# Substitutions in a nanobody designed against YdeE

The target, the putative transcriptional regulator YdeE from Gammaproteobacteria: MELRLVSEKTINGISTRTNNAAEMSPNGKIPALWQSFDESIPVDYKNGERVYGAYYNYESDHNGMFTVLAGFDGQSYPSNVDIEQITIPKGKYLVFTYKGEMPQIAIDAWTEVWEYFSNESCEHQRLFSTDFEYYPNGNEIEVHIAVQ

The starting nanobody (VHH): EVQLVESGGGLVQPGGSLRLSCAASRFSVIAANLYWVRQAPGKGLEWVSEINPLDGSTKYPDSVKGRFTISRDNAKNTLYLQMNSLRPEDTAVYYCAAKILVPGPAYYDGDLDYRGQGTLVTVSS

Predicted complex (target, then binder):
């Protein structure tokens, strides 16, 4: 992991409101959200557009409700899709990077996040403001966790 | 890769007790729904316990309620099944299983359910 100062970024996508308990049950919403995104949004990778996941409007901490957005950094999308635009704030993020095959690299990244922040003596404190995933390609993930 | 390794099975007399263990690797037990299933000879899989990692709530079918207790040790990344008052009909291969929460966007696996290789429990005189 590395600490990074990230510039403000605007992304467009579709969102849903959920919590981690629901996502561990058959009533989880995140897989359907991503299926809808993949079916609806033609991301233009050739022109440098990339896919993002965002986690924001936290009710509290990891136990509370949050909004998840499946999105991209492009400005062109079908008019019949109800697109929400959000801003990823400028700030300090702890960045967890893994390379390899899905889904294991996503599991590895989030496992390191949960293990790091479950240590009461860890150096950094989560803000629970906006966290995001960045997908540079199909074999790489960066998880950005907002910190003080 | 994700692994679940069961241990603690064996031969026990009716009325006896066993404690099964399941060591998890390459994911955190705090980020997964964890459960035990069993398969008796010639039968299908039967769910026998479940623990919600966030609030610690547990569930059991009537066939084992009051006799089996699921628990976990988050520091050891390990799941347990305490089995008391064992009966011959509890003879089965017991599997530890997990449904992992992966909030990432780019992969539709459709099935983030993982199951170990199992441990045999035989309840016999």
């Amino acid at each position: 992991m590395e600490l990074r100062l990230v510039s403000e970024k605007t992304i467009n996508g579709i969102s849903t409101r959920t919590n981690n308990a629901a996502e561990m049950s058959p009533n989880g919403k995140i897989p359907a959200l991503w299926q809808s995104f993949d079916e609806s949004i033609p991301v233009d990778y050739k022109n440098g557009e990339r896919v993002y996941g965002a986690y924001y409007n936290y009710e509290s901490d990891h136990n509370g409700m949050f909004t998840v957005l499946a999105g991209f950094d492009g400005q062109s999308y079908p008019s019949n899709v109800d697109i929400e635009q959000i801003t990823i704030p400028k700030g300090k993020y702890l960045v967890f990077t893994y390379k390899g095959e899905m889904p294991q690299i996503a599991i590895d990244a989030w496992t390191e996040v949960w293990e790091y922040f479950s240590n009461e003596s860890c150096e950094h404190q989560r803000l629970f403001s906006t966290d995001f995933e960045y997908y540079p390609n199909g074999n790489e993930i960066e998880v950005h966790i907002a910190v003080q | 890769e994700v692994q679940l390794v069961e241990s603690g099975g064996g031969l026990v007399q009716p009325g006896g007790s066993l404690r099964l263990s399941c060591a998890a690797s390459r994911f955190s037990v705090i980020a997964a729904n964890l459960y035990w299933v069993r398969q008796a000879p010639g039968k299908g899989l039967e769910w026998v316990s479940e623990i919600n990692p966030l609030d610690g709530s547990t569930k059991y079918p009537d066939s084992v309620k009051g006799r089996f207790t699921i628990s976990r040790d988050n520091a050891k990344n390990t799941l347990y099944l305490q089995m008391n008052s064992l009966r011959p009909e509890d003879t089965a291969v017991y599997y530890c299983a997990a449904k992992i929460l992966v909030p990432g966007p780019a992969y539709y696996d459709g099935d983030l359910d993982y199951r170990g290789q199992g441990t045999l429990v035989t309840v016999s005189s």

The site was largely helical, combining hydrophobic target residues such as M24, W34, I107, W110 and W114 with polar ones such as N20, Q104 and D108. The starting binder's CDR1 met target Q104, D108 and W114, and its CDR2 covered target N20, A21 and M24. CDR3 lay across the hydrophobic surface, reaching target Y55 and Y135 in the strands.

No experiment stands behind these structures or binding outcomes; all are predictions. Residues are numbered sequentially along each chain, not by an antibody scheme. Each variant was made from and compared with the current lead, initially the starting nanobody.

## Variant 1: F27L

F27L in CDR1 was predicted to bind worse. F27 had only grazed target I107 and T111, yet the leucine variant could not be placed reliably. The ring may support the loop's shape more than it grips the target.

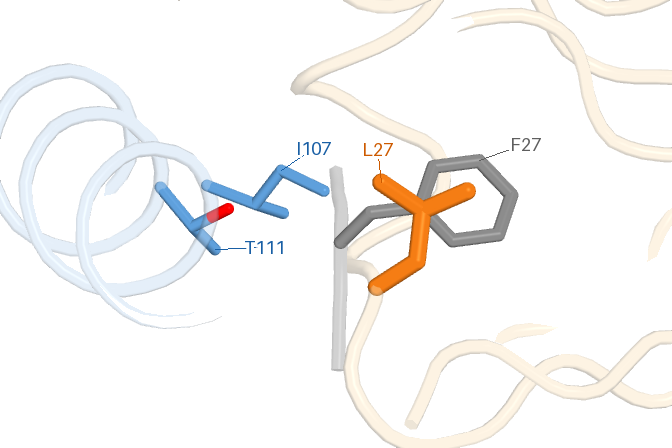
F27L beside target I107 and T111, with the old side chain gray, the new one orange and target residues blue. Here and below, any dashes link polar atoms that lie close in one sampled model; the discussion ignores those that don't recur across predictions.

## Variant 2: S28Y

With S28Y in CDR1, computed binding went down. Serine had lightly brushed target T111, and tyrosine left the binding geometry uncertain. A bulky ring may be hard to fit beside this helix.

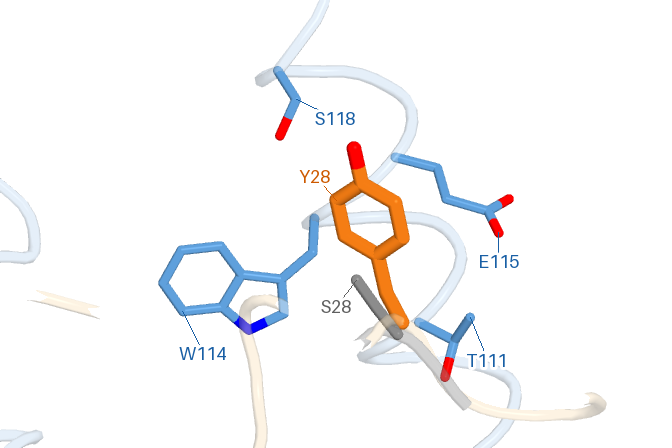
S28Y near target T111, W114, E115 and S118.

## Variant 3: K99P

Predicted affinity decreased sharply with K99P in CDR3. Lysine had made glancing contact with target M24, S25 and P26, and no dependable complex emerged for its replacement. Proline restricts the backbone and lacks an amide hydrogen, so it may have distorted the base of the loop.

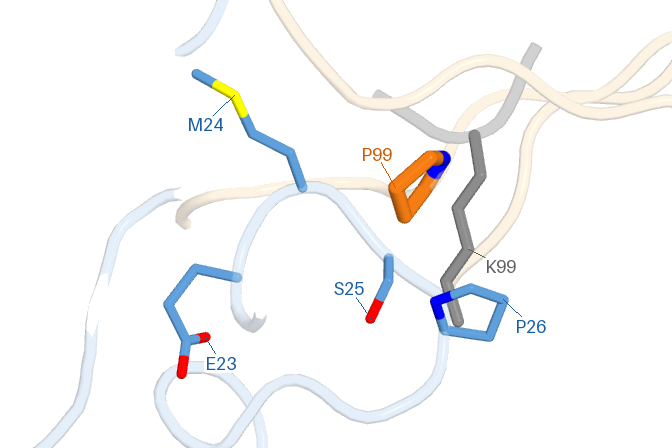
K99P alongside target E23, M24, S25 and P26.

## Variant 4: I100W

The CDR3 substitution I100W was expected to hurt binding badly. Isoleucine had rested against target I107, whereas the tryptophan variant had no convincing placement. The much larger indole probably did not fit this aliphatic contact.

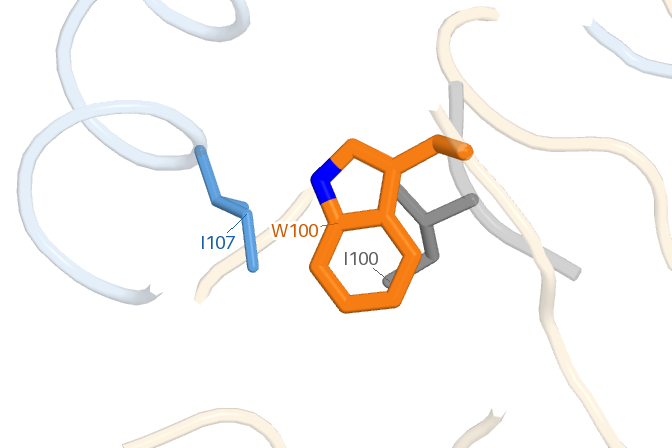
I100W next to target I107.

## Variant 5: I30R and A106Y

Together, I30R in CDR1 and A106Y in CDR3 increased predicted affinity, and this variant became the current lead. Binder position 30 traded packing against target W114 for S118. Binder A106 had lacked a steady partner, while tyrosine reached target M102 and G138. Binder P103 also exchanged target Y55 for E133, and binder L101 lost target N20. Both longer side chains may have extended the interface, but neither was tested alone.

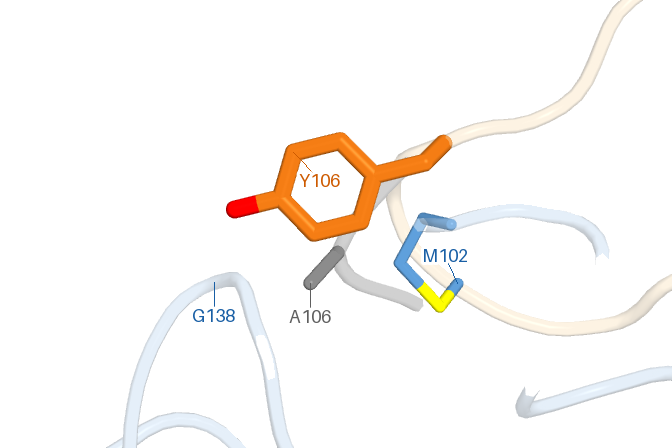
A106Y with target M102 and G138, the old binder overlaid on the new pose.

## Variant 6: P53I

P53I in CDR2 was predicted to bind more weakly. Proline had sat against target M24, but isoleucine found no lasting contact. Binder K99 gained a hydrogen bond to the target M24 backbone, while binder P103 lost target E133. Proline's compact ring may hold CDR2 against the methionine.

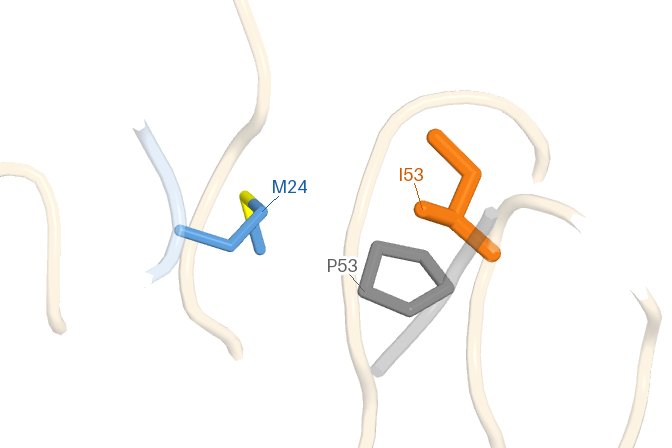
P53I beside target M24.

## Variant 7: N33Y and D109F

Computed binding went down when N33Y in CDR1 was paired with D109F in CDR3. Position 33 slipped from packing against target M24 to skimming it. D109 had scarcely reached target P31, whereas phenylalanine settled against target M102, P103 and A106.

Elsewhere, binder G104 gained a backbone hydrogen bond to target W34, but binder Y106 and Y114 lost target G138 and I107, respectively. The added hydrophobic contact apparently did not offset the losses, though neither substitution can be blamed individually.

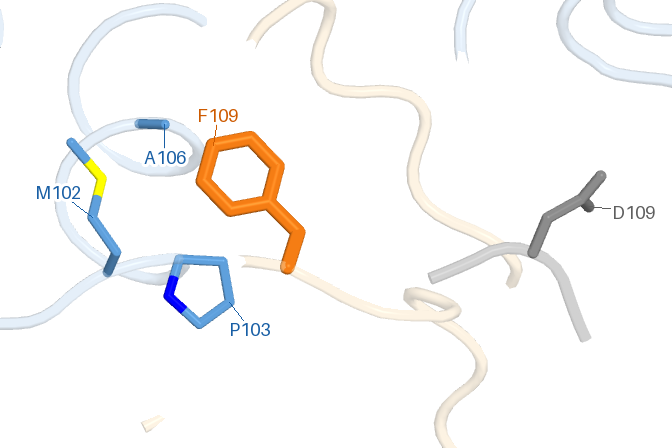
D109F with target M102, P103 and A106, the old binder overlaid on the new pose.

## Variant 8: F27N and N33S

The CDR1 pair F27N and N33S was predicted to bind worse. Position 27 exchanged its faint contact with target I107 and T111 for a backbone hydrogen bond to E115, and position 33 loosened its hold on target M24. The binder shifted, bringing its S28 against target T111 and W114 and taking its framework residue V2 off target Q104 and I107. The new CDR1 contacts may have come at the expense of more useful ones.

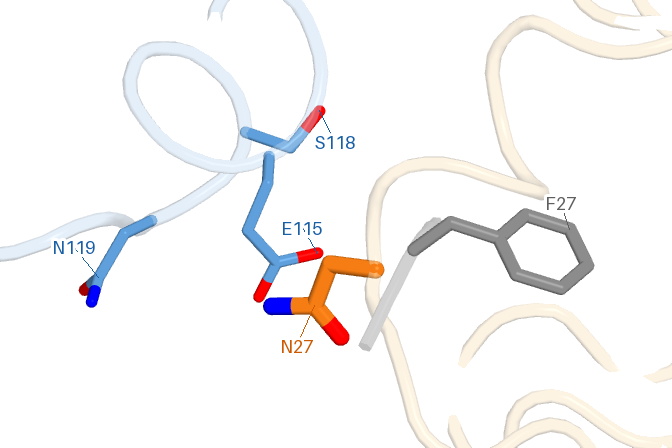
F27N with target E115, S118 and N119, the old binder superimposed on the new pose.

## Variant 9: N52Y and P105V

Predicted affinity decreased with N52Y in CDR2 plus P105V in CDR3. N52 had just reached target A21, and tyrosine had no consistent partner. P105 had lain against target W34 and Y135, while valine met target P103 and A106 instead. The binder moved, and its L54 lost target N20 and A21. Giving up proline's fit against the aromatic rings was a plausible cost, inseparable here from that of N52Y.

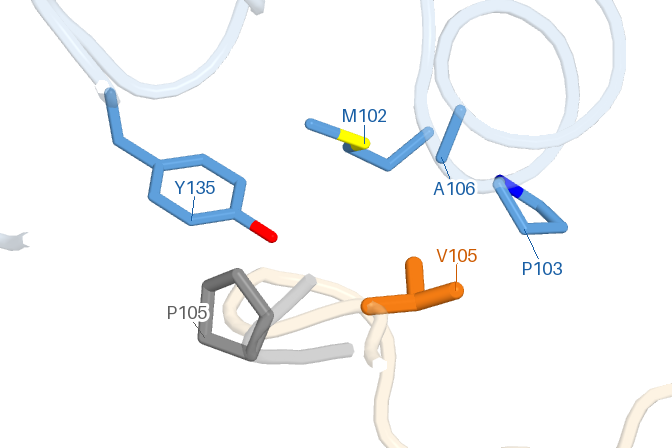
P105V with target M102, P103, A106 and Y135, the old binder overlaid on the new pose.

## Variant 10: P103G

P103G in CDR3 was predicted to bind more tightly and was carried forward. Proline had packed against target W110 and E133, while glycine only brushed target I30, W34, Y55, E133 and Y135. The gains appeared nearby: binder V102 reached target W110, and binder Y106 met target Y135 and N137. A freer backbone may have let these neighbors settle.

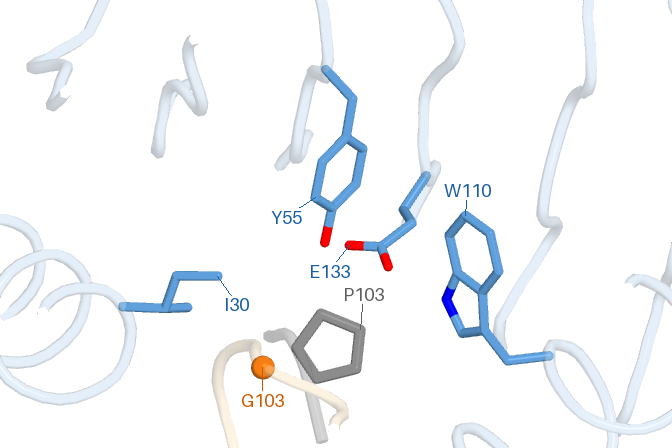
P103G among target I30, Y55, W110 and E133.

## Variant 11: F27I

Computed binding went down steeply with F27I in CDR1. Phenylalanine's contact with target I107 and T111 had remained marginal, but isoleucine yielded no trustworthy arrangement of the complex. As with leucine, hydrophobicity alone seemed unable to replace the ring.

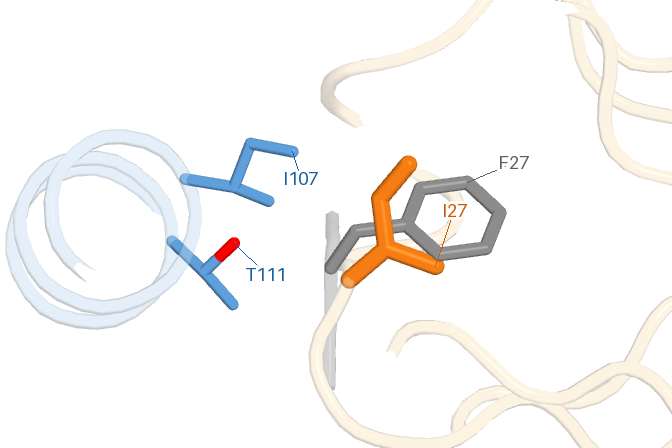
F27I near target I107 and T111.

## Variant 12: L54T

L54T in CDR2 was expected to hurt binding. Leucine had covered target N20 and A21, whereas threonine lay against target N63. Binder D111 also lost target P103. The shorter, more polar side chain was probably a poorer cover for that helix.

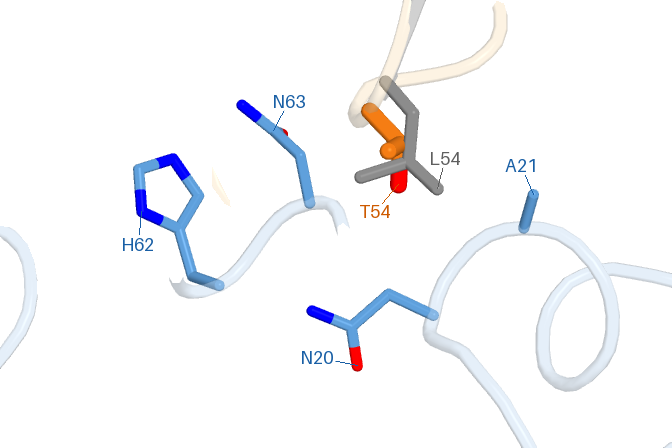
L54T with target N20, A21, H62 and N63.

## Variant 13: P105M

The variant carrying P105M in CDR3 was predicted to bind more weakly. Proline had contacted target W34, V51 and Y135, of which methionine kept only W34. Other binder residues gained contact with target M24 and W114, but binder V102 lost target W110, and binder Y106 lost target N137 and G138. A flexible chain may have organized this loop less well than proline.

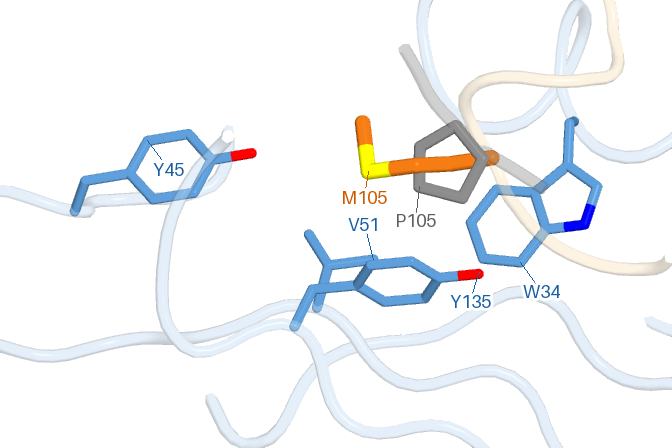
P105M among target W34, Y45, V51 and Y135.

## Variant 14: F27V and N52F

Combining F27V in CDR1 with N52F in CDR2 greatly decreased predicted affinity. Position 27 kept its light touch on target T111 but lost I107, and position 52 lost its slight contact with target A21. Amid other rearrangements, binder V2, N33 and L54 came away from target I107, M24 and A21, respectively. Either substitution could have disturbed the loops, as the small direct losses hardly explained so large a drop.

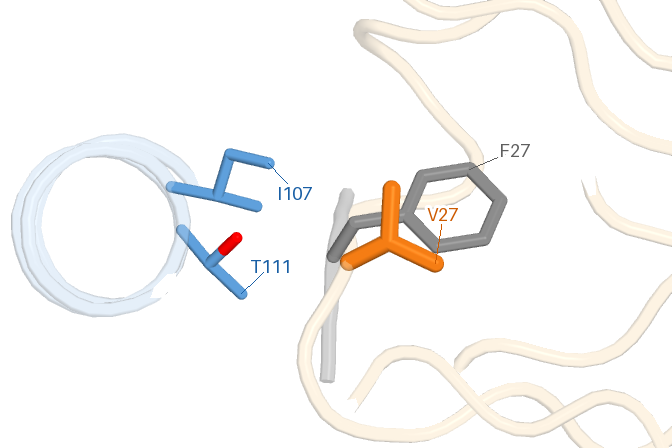
F27V beside target I107 and T111.

## Variant 15: G103Y

Computed binding went up with G103Y in CDR3, making this the current lead. Where glycine had made only faint contacts, tyrosine packed against target N20, I30, Y55 and W110. It also formed a hydrogen bond to target N20 and a backbone hydrogen bond to target W34.

Binder L54 and L112 gained target M24 and I107, respectively, while binder Y106 lost its hydrogen bond to target Y45 and its packing on N137 and G138. Tyrosine appeared to fill an aromatic pocket with a polar edge, which glycine had left vacant and rigid proline had suited less well.

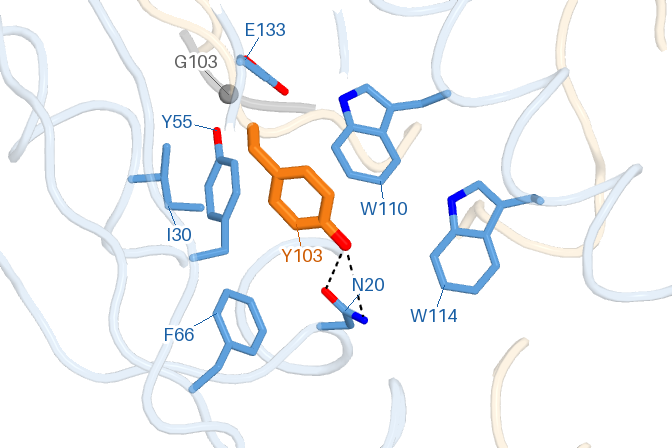
G103Y among target N20, I30, Y55, F66, W110, W114 and E133.

## Variant 16: Y103N

Y103N in CDR3 was predicted to bind far worse. Asparagine kept only the packing against target I30, losing the hydrogen bonds and aromatic contacts, and binder V102 lost target W110. A polar group without the ring's reach and surface seemed inadequate here.

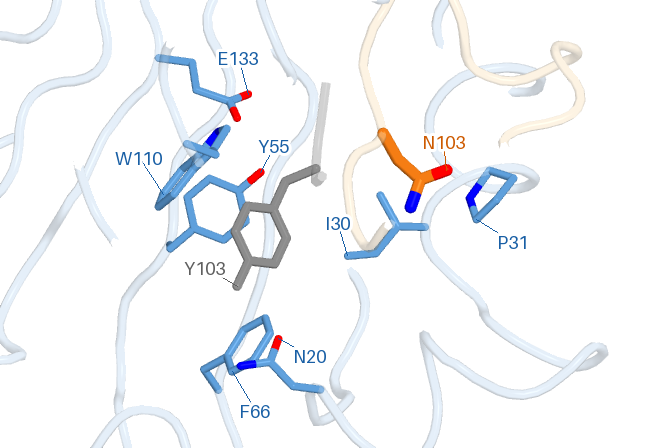
Y103N among target N20, I30, P31, Y55, F66, W110 and E133.

## The final design

The best design overall was variant 15: EVQLVESGGGLVQPGGSLRLSCAASRFSVRAANLYWVRQAPGKGLEWVSEINPLDGSTKYPDSVKGRFTISRDNAKNTLYLQMNSLRPEDTAVYYCAAKILVYGPYYYDGDLDYRGQGTLVTVSS

It carried I30R, P103Y (by way of glycine) and A106Y, and was predicted to bind far better than the start, with a confidently modelled interface. Binder R30 formed a salt bridge with target E115 and a hydrogen bond to S118, and binder S28 also hydrogen-bonded to target E115. Binder Y106 was no longer among the steady contacts, so its final contribution was unclear.

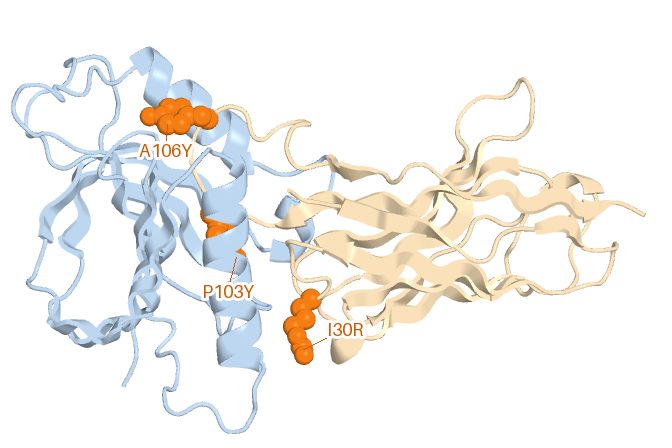
The final complex, with the target pale blue, the binder pale orange and side chains that differ from the start as orange spheres.

## What YdeE wants from a binder

The predictions favored a largely hydrophobic CDR3 core: binder I100, V102 and L112 against target I107, binder L101 against target N20 and M24, and binder P105 against target W34 and Y135. At binder position 103, tyrosine did best, combining aromatic packing with a hydrogen bond to target N20.

Around that core, they favored binder P53 and L54 over the target M24 region, with binder N33 alongside. Polar contacts lined the other flank, where binder V2 and R26 made backbone hydrogen bonds to target Q104, and binder R26 and R30 paired with the acidic target residues D108 and E115.

The predictions argued against bulky aromatics at binder positions 28 and 100, proline at 99, short polar side chains at 54 and 103, and replacing the prolines at 53 and 105. Aromatics at binder position 52 and changes at 33 also fared poorly, though only tested in pairs. Every variant lacking binder F27 had lower predicted affinity, suggesting that a residue can be worth keeping even when it hardly meets the target.